Engineer: The surface this minibinder covers on its target, a DUF45 domain-containing protein, takes in an exposed strand, nearby loops and helices bearing both nonpolar and charged side chains.

The target sequence is: MIATTEEQHLLEKWQKKLCLQEWRIKLVTHLRPEEMSVSNAAGCTDWSESIKTARIEIINPACYGDRIVPFNFEKTLVHELLHLKFSFWCQDEYSVADRLMHQMIDDLARALTEGDSDED

The starting binder is: GPRWGRARYYGDEGLYYELNPYAREDRREIRRIIREILNEPSDASDSEKVDRILRRIVRLYIDKYGLPFLLAFLQ

Modelled complex:
Amino acid sequence: MIATTEEQHLLEKWQKKLCLQEWRIKLVTHLRPEEMSVSNAAGCTDWSESIKTARIEIINPACYGDRIVPFNFEKTLVHELLHLKFSFWCQDEYSVADRLMHQMIDDLARALTEGDSDED
Amino acid sequence: GPRWGRARYYGDEGLYYELNPYAREDRREIRRIIREILNEPSDASDSEKVDRILRRIVRLYIDKYGLPFLLAFLQ
């Protein structure tokens, strides 16, 4: 499903904040799990570095289910955009390096979008 | 045709429980780094500030998680 006006504005905000304006990004949202390119994913980014083009998919929040971390659209969007900042990395899926990169990206996305909720 | 990459995200459940004994501390340090760079008096462009933040965060992860992360990042 094509992103709503509000979702598109959020994409434009974060493209600017992350200095990703050279990327042509198609945002598709409210996807059912069977419509996602990767089954059960909450977000997915397909990109081509050579033409600076990407497609970002975000699951329908109603289909996110009962996961330990609650769904957050803005965090998920920022997480996917951060993959574009690190798109030059070509890592084996599920390798230690890939897992650490995903951890770093998600920690950054949460830090940027969830405020100081992790303060004790 | 052009080479296409793909990344997927499950809401971070698997990553946090498998690899992440320090996640809360790491997020606090990330916020400190972001605030430090954004608050410094500077003529740096937004792009330069973003780049500094990303480099500092990569350095944080190299220091904490060691050589496997460094090797992956330098490839």
């Amino acid at each position: 499903m094509i992103a709503t006006t509000e979702e598109q504005h959020l994409l434009e905000k974060w493209q600017k904040k992350l200095c990703l304006q050279e990327w042509r990004i198609k945002l598709v949202t409210h996807l059912r799990p069977e419509e996602m390119s990767v089954s059960n994913a909450a977000g997915c980014t397909d990109w081509s570095e050579s033409i600076k083009t990407a497609r970002i998919e975000i699951i329908n929040p109603a289909c996110y289910g009962d996961r330990i971390v609650p769904f957050n659209f803005e965090k998920t969007l920022v997480h996917e955009l951060l993959h574009l900042k690190f798109s030059f990395w070509c890592q084996d899926e599920y390798s230690v390096a890939d897992r650490l990169m995903h951890q770093m990206i998600d920690d950054l996305a949460r830090a940027l979008t969830e405020g100081d909720s992790d303060e004790d | 045709g052009p080479r296409w990459g793909r990344a997927r995200y499950y809401g971070d459940e698997g990553l946090y429980y498998e690899l992440n004994p320090y996640a809360r501390e790491d997020r606090r340090e990330i916020r400190r780094i972001i605030r430090e760079i954004l608050n410094e008096p500077s003529d740096a462009s937004d792009s330069e500030k973003v780049d500094r933040i990303l480099r500092r965060i990569v350095r944080l992860y190299i220091d904490k998680y060691g050589l496997p992360f460094l090797l992956a990042f330098l490839q």

Analyst: The binder pairs a strand with the target's and lays its helices across the helical part. All structures and binding effects here are computed, not measured.

Engineer: What happens with Y61->K and F73->L?

Analyst: Predicted binding is reduced. In binder helix 3, lysine forms a salt bridge with target D107 but gives up tyrosine's packing on Q103. In helix 4, leucine reaches only target W89, where phenylalanine also meets F86 and F88. Either loss of aromatic packing could be responsible.

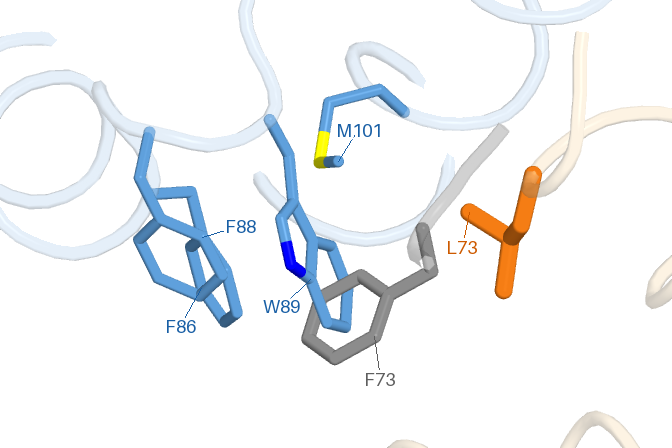
Binder F73->L, old side chain gray and new orange, with target F86, F88 and W89 in blue. Dashes in these pictures mark polar contacts in a single prediction; the text goes by what most predictions agree on, which may be fewer bonds.

Engineer: And Y10->W, in the loop after the strand?

Analyst: Predicted binding is essentially unchanged. The larger ring adds target V38 to its contacts with N40 and A41, but some contacts elsewhere disappear. The starting design stays.

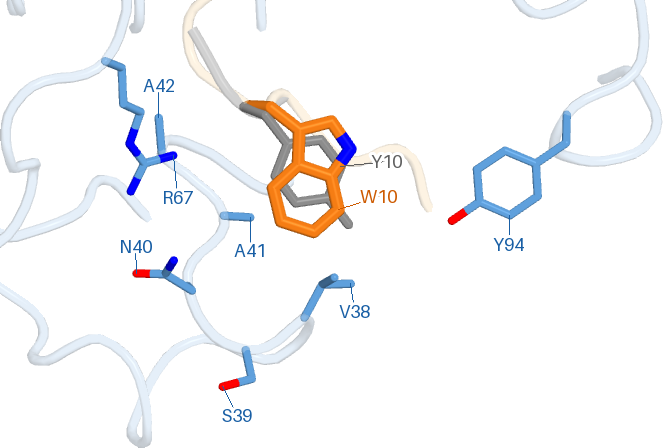
Binder Y10->W beside target V38, N40, A41 and R67.

Engineer: What about I34->V, in helix 2?

Analyst: This mutant is predicted to bind far better and becomes the best design so far. Isoleucine rests against target L112, whereas valine meets both A111 and L112. Binder D46 also gains a salt bridge with target K17, so the smaller side chain may let the helices settle more snugly.

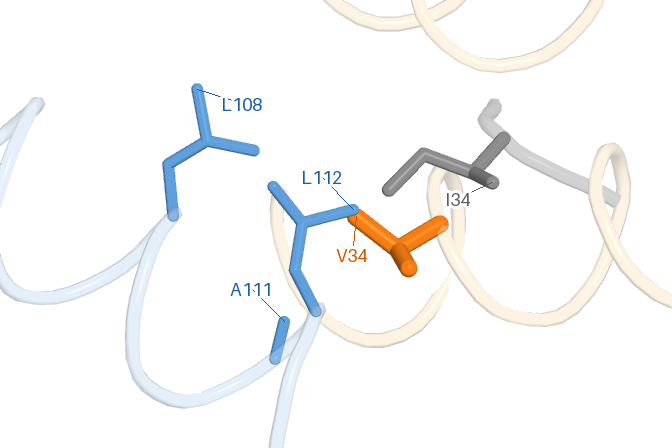
Binder I34->V near target L108, A111 and L112.

Engineer: Keeping V34, how do I53->V and Y61->K fare?

Analyst: They are expected to reduce affinity. Position 53, in helix 3, only grazes target L108 and L112 either way. Lysine again pairs with target D107, but loses the L100 packing and Q103 hydrogen bond that tyrosine now makes. Lysine is the likelier cause, though neither mutant isolates it.

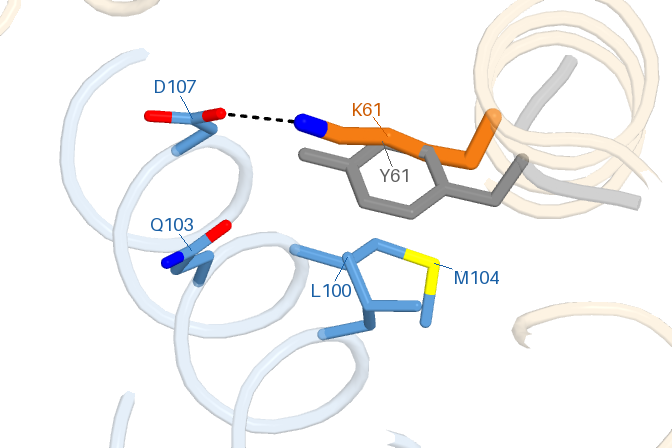
Binder Y61->K with target L100, Q103, M104 and D107.

Engineer: What of R27->M with Y61->V?

Analyst: Predicted binding is greatly reduced. The pair removes helix 2's salt bridge to target D107 and the ring lying against L100 and M104. The mutant cannot be placed reliably on the target, so its new contacts are unknown.

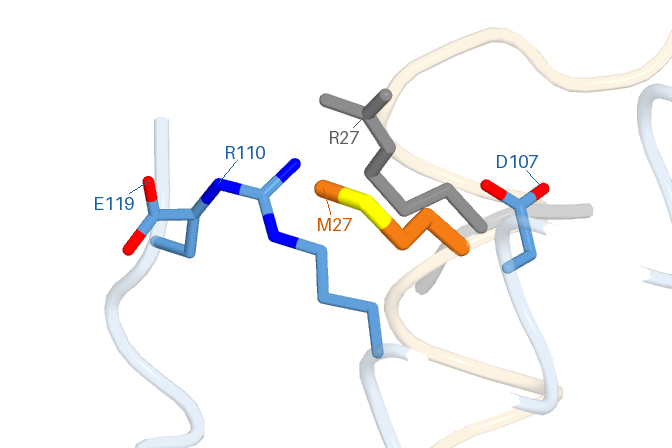
Binder R27->M with target D107, R110 and E119.

Engineer: Suppose we take A23->S and V50->W.

Analyst: That mutant is predicted to bind worse. Position 23, in helix 2, remains peripheral. In helix 3, tryptophan turns valine's glancing contacts into packing on target L18 and L112 and a hydrogen bond to the K17 backbone. However, binder V34 loses target A111, so the bulk may displace its neighbours.

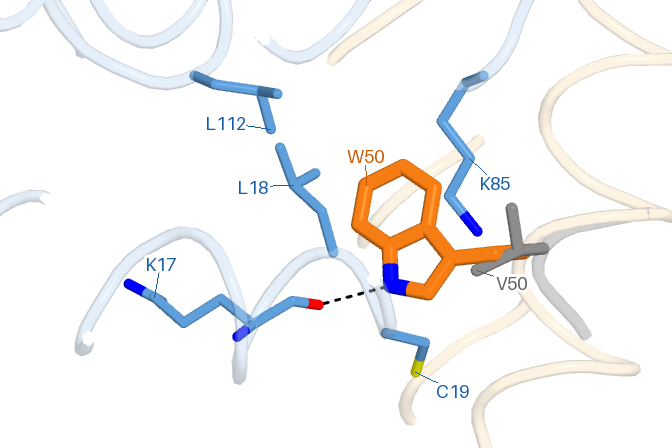
Binder V50->W near target K17, L18 and L112, with the old binder overlaid on the new pose.

Engineer: How about G5->Q and I30->T?

Analyst: Predicted binding is improved, and both join V34 in the best design so far. Glutamine keeps glycine's strand pairing with target W47 and adds packing against W47 and C90; it also generally suits strands better. Threonine, in helix 2, retains isoleucine's contacts with target D107 and L108, plausibly matching that partly polar patch. The credit cannot be divided.

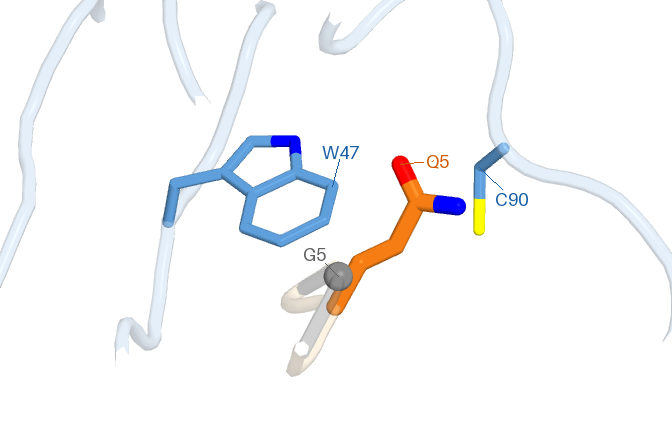
Binder G5->Q beside target W47 and C90.

Engineer: From there, G11->M and T30->W?

Analyst: Predicted binding is reduced. Methionine gives the binder loop new packing, including on target N40, I59 and Y64, but binder Y10 and D12 lose contacts. Tryptophan keeps target D107 and loses L108. Either larger side chain may disturb the fit around it.

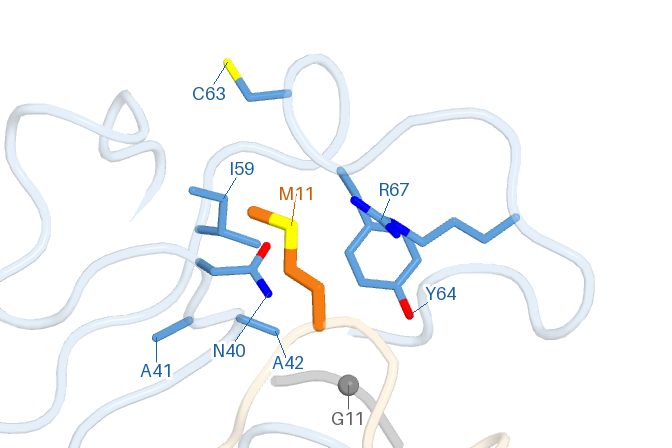
Binder G11->M among target N40, I59, Y64 and R67.

Engineer: What do R27->A and Y61->F do?

Analyst: They leave predicted binding about the same and are not kept. Alanine forfeits the salt bridge to target D107 but also removes a positive charge near R110, which may compensate. Phenylalanine stays against target M104 and packs on Q103 instead of hydrogen bonding to it.

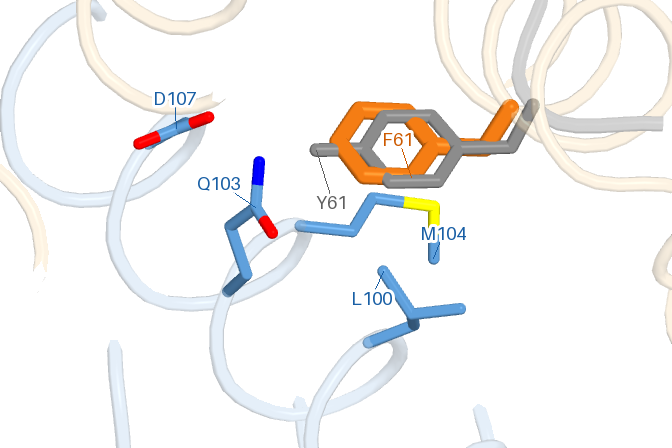
Binder Y61->F with target L100, Q103, M104 and D107.

Engineer: And Q5->W, on the strand?

Analyst: Expected affinity holds steady, so glutamine stays. Tryptophan makes the same backbone bond to target W47 and the same contacts with W47 and C90. Its extra surface apparently adds little.

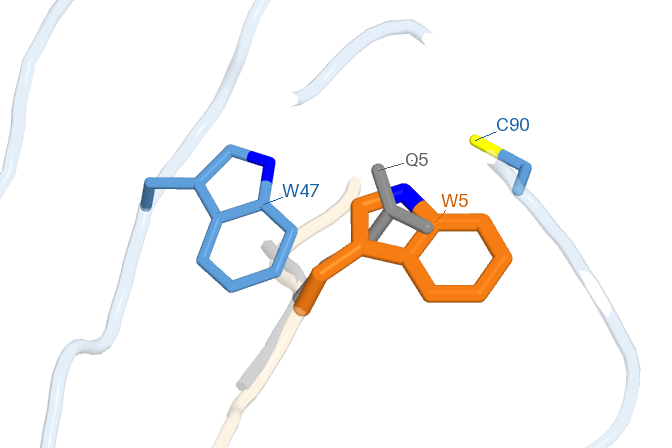
Binder Q5->W beside target W47 and C90.

Engineer: What about Y61->F alone?

Analyst: Predicted binding is unchanged, and tyrosine stays. The ring packs on target Q103 and M104, without the L100 contact or the hydrogen bond to Q103, so the hydroxyl seems dispensable. Comparison with the double mutant suggests that R27->A costs little too.

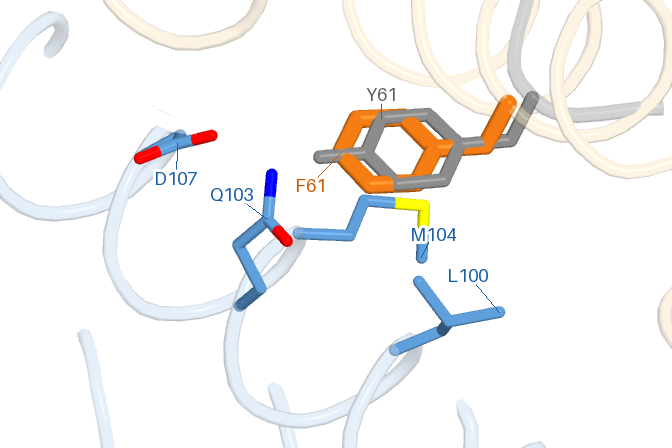
Binder Y61->F near target L100, Q103 and M104.

Engineer: How does Q5->R compare?

Analyst: It is predicted to bind about as well and is not adopted. Arginine preserves the backbone pairing and the packing on target W47 and C90. This position appears to accept neutral polar, aromatic and positive side chains alike.

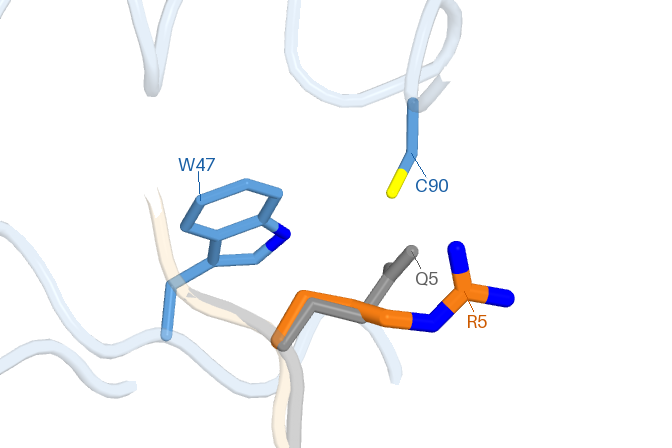
Binder Q5->R beside target W47 and C90.

Engineer: What follows from T30->M with F73->V?

Analyst: This mutant is predicted to bind far worse. Methionine, like tryptophan there, keeps target D107 but loses L108. Valine still touches target F86 and W89, though it probably covers them less fully than phenylalanine. Both could contribute.

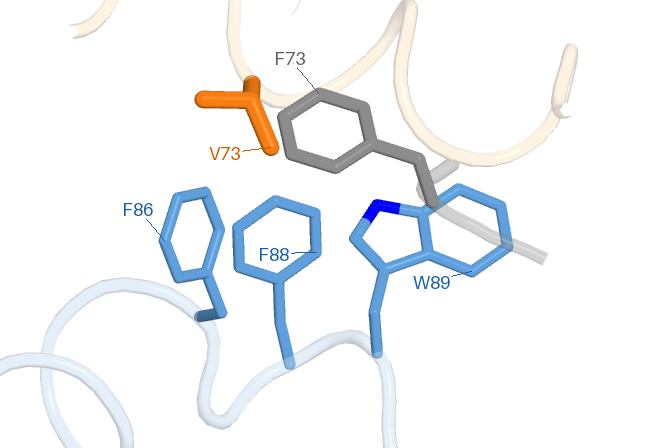
Binder F73->V near target F86, F88 and W89, with the old binder overlaid on the new pose.

Engineer: And R3->E with D46->E on the binder?

Analyst: Predicted binding is much the same, so neither is kept. Position 3, in the opening loop, loses its backbone hydrogen bond to target S48. In helix 3, glutamate loses aspartate's packing on target K17 but preserves the salt bridge, suggesting either acid serves.

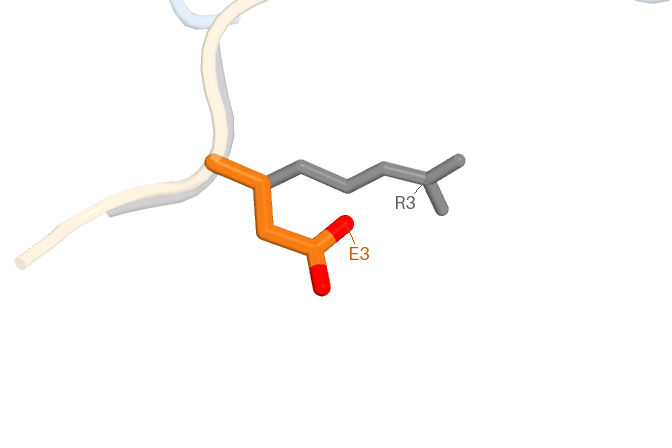
Binder R3->E, with no target residue close enough to be drawn.

Engineer: What about I57->Y and Y61->W, both in helix 3?

Analyst: Together they are expected to reduce affinity. Tyrosine retains isoleucine's contacts with target M104 and L108, while tryptophan meets L100, Q103 and M104 without the hydrogen bond. Binder L54 loses target L82. Crowding is possible, but the contacts do not clearly explain the result.

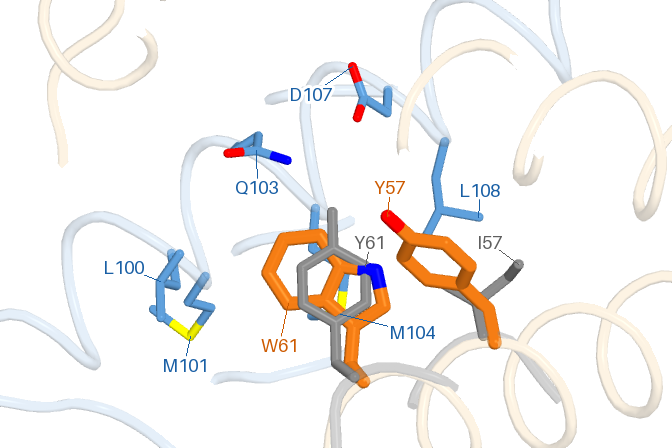
Binder I57->Y and Y61->W with target L100, Q103, M104 and L108.

Engineer: How do R6->K and R8->M affect things?

Analyst: Predicted binding is about unchanged, and both arginines stay. They form salt bridges with target D46 and E93, respectively. In the mutant the pose shifts: lysine pairs with target E93 and D98, and methionine lies against T76 and H79. The strand appears to slide by one residue into a comparable arrangement.

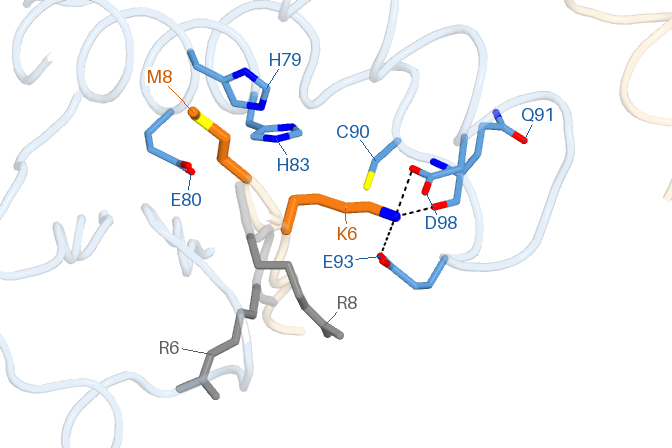
Binder R6->K and R8->M near target H79, H83, E93 and D98, with the old binder overlaid on the new pose.

Engineer: And L67->V with F69->E?

Analyst: This mutant is predicted to bind better, and both substitutions are kept. In the loop before helix 4, valine reaches target W89, where leucine has no consistent contact. Glutamate, in that helix, keeps W89 but loses L100. Binder Y16 also gains a hydrogen bond to target Q103. Repacking around W89 may help, but neither substitution is tested alone.

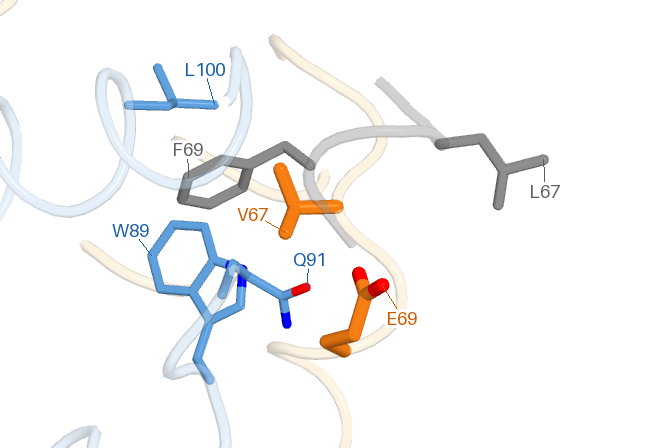
Binder L67->V and F69->E near target W89, Q91 and L100, with the old binder overlaid on the new pose.

Engineer: Which design is best overall?

Analyst: The one carrying G5->Q, I30->T, I34->V, L67->V and F69->E, which is predicted to bind far better than the start.

Its sequence is: GPRWQRARYYGDEGLYYELNPYAREDRRETRRIVREILNEPSDASDSEKVDRILRRIVRLYIDKYGVPELLAFLQ

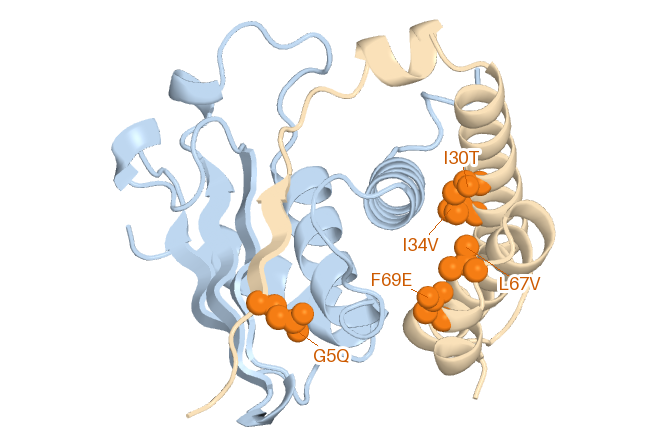
The whole final complex, target pale blue and binder pale orange, with side chains that differ from the start as orange spheres.

Engineer: So what does this target want from a binder?

Analyst: The predictions favor a strand that pairs with the target's through binder positions 5, 7 and 9, with glutamine, tryptophan or arginine at 5. Against target D107, L108, A111 and L112, they favor compact side chains: valine at binder position 34, the clearest single gain, and threonine at 30, supported only in combination.

Near target M104, they favor binder I57 and tyrosine or phenylalanine at 61. Around target F86, F88 and W89, they favor keeping binder F73 alongside V67 and E69.

They argue against lysine, valine or tryptophan at binder position 61, smaller aliphatic residues at 73, and added bulk at 11, 30, 50 or 57, although each of these warnings rests on paired substitutions.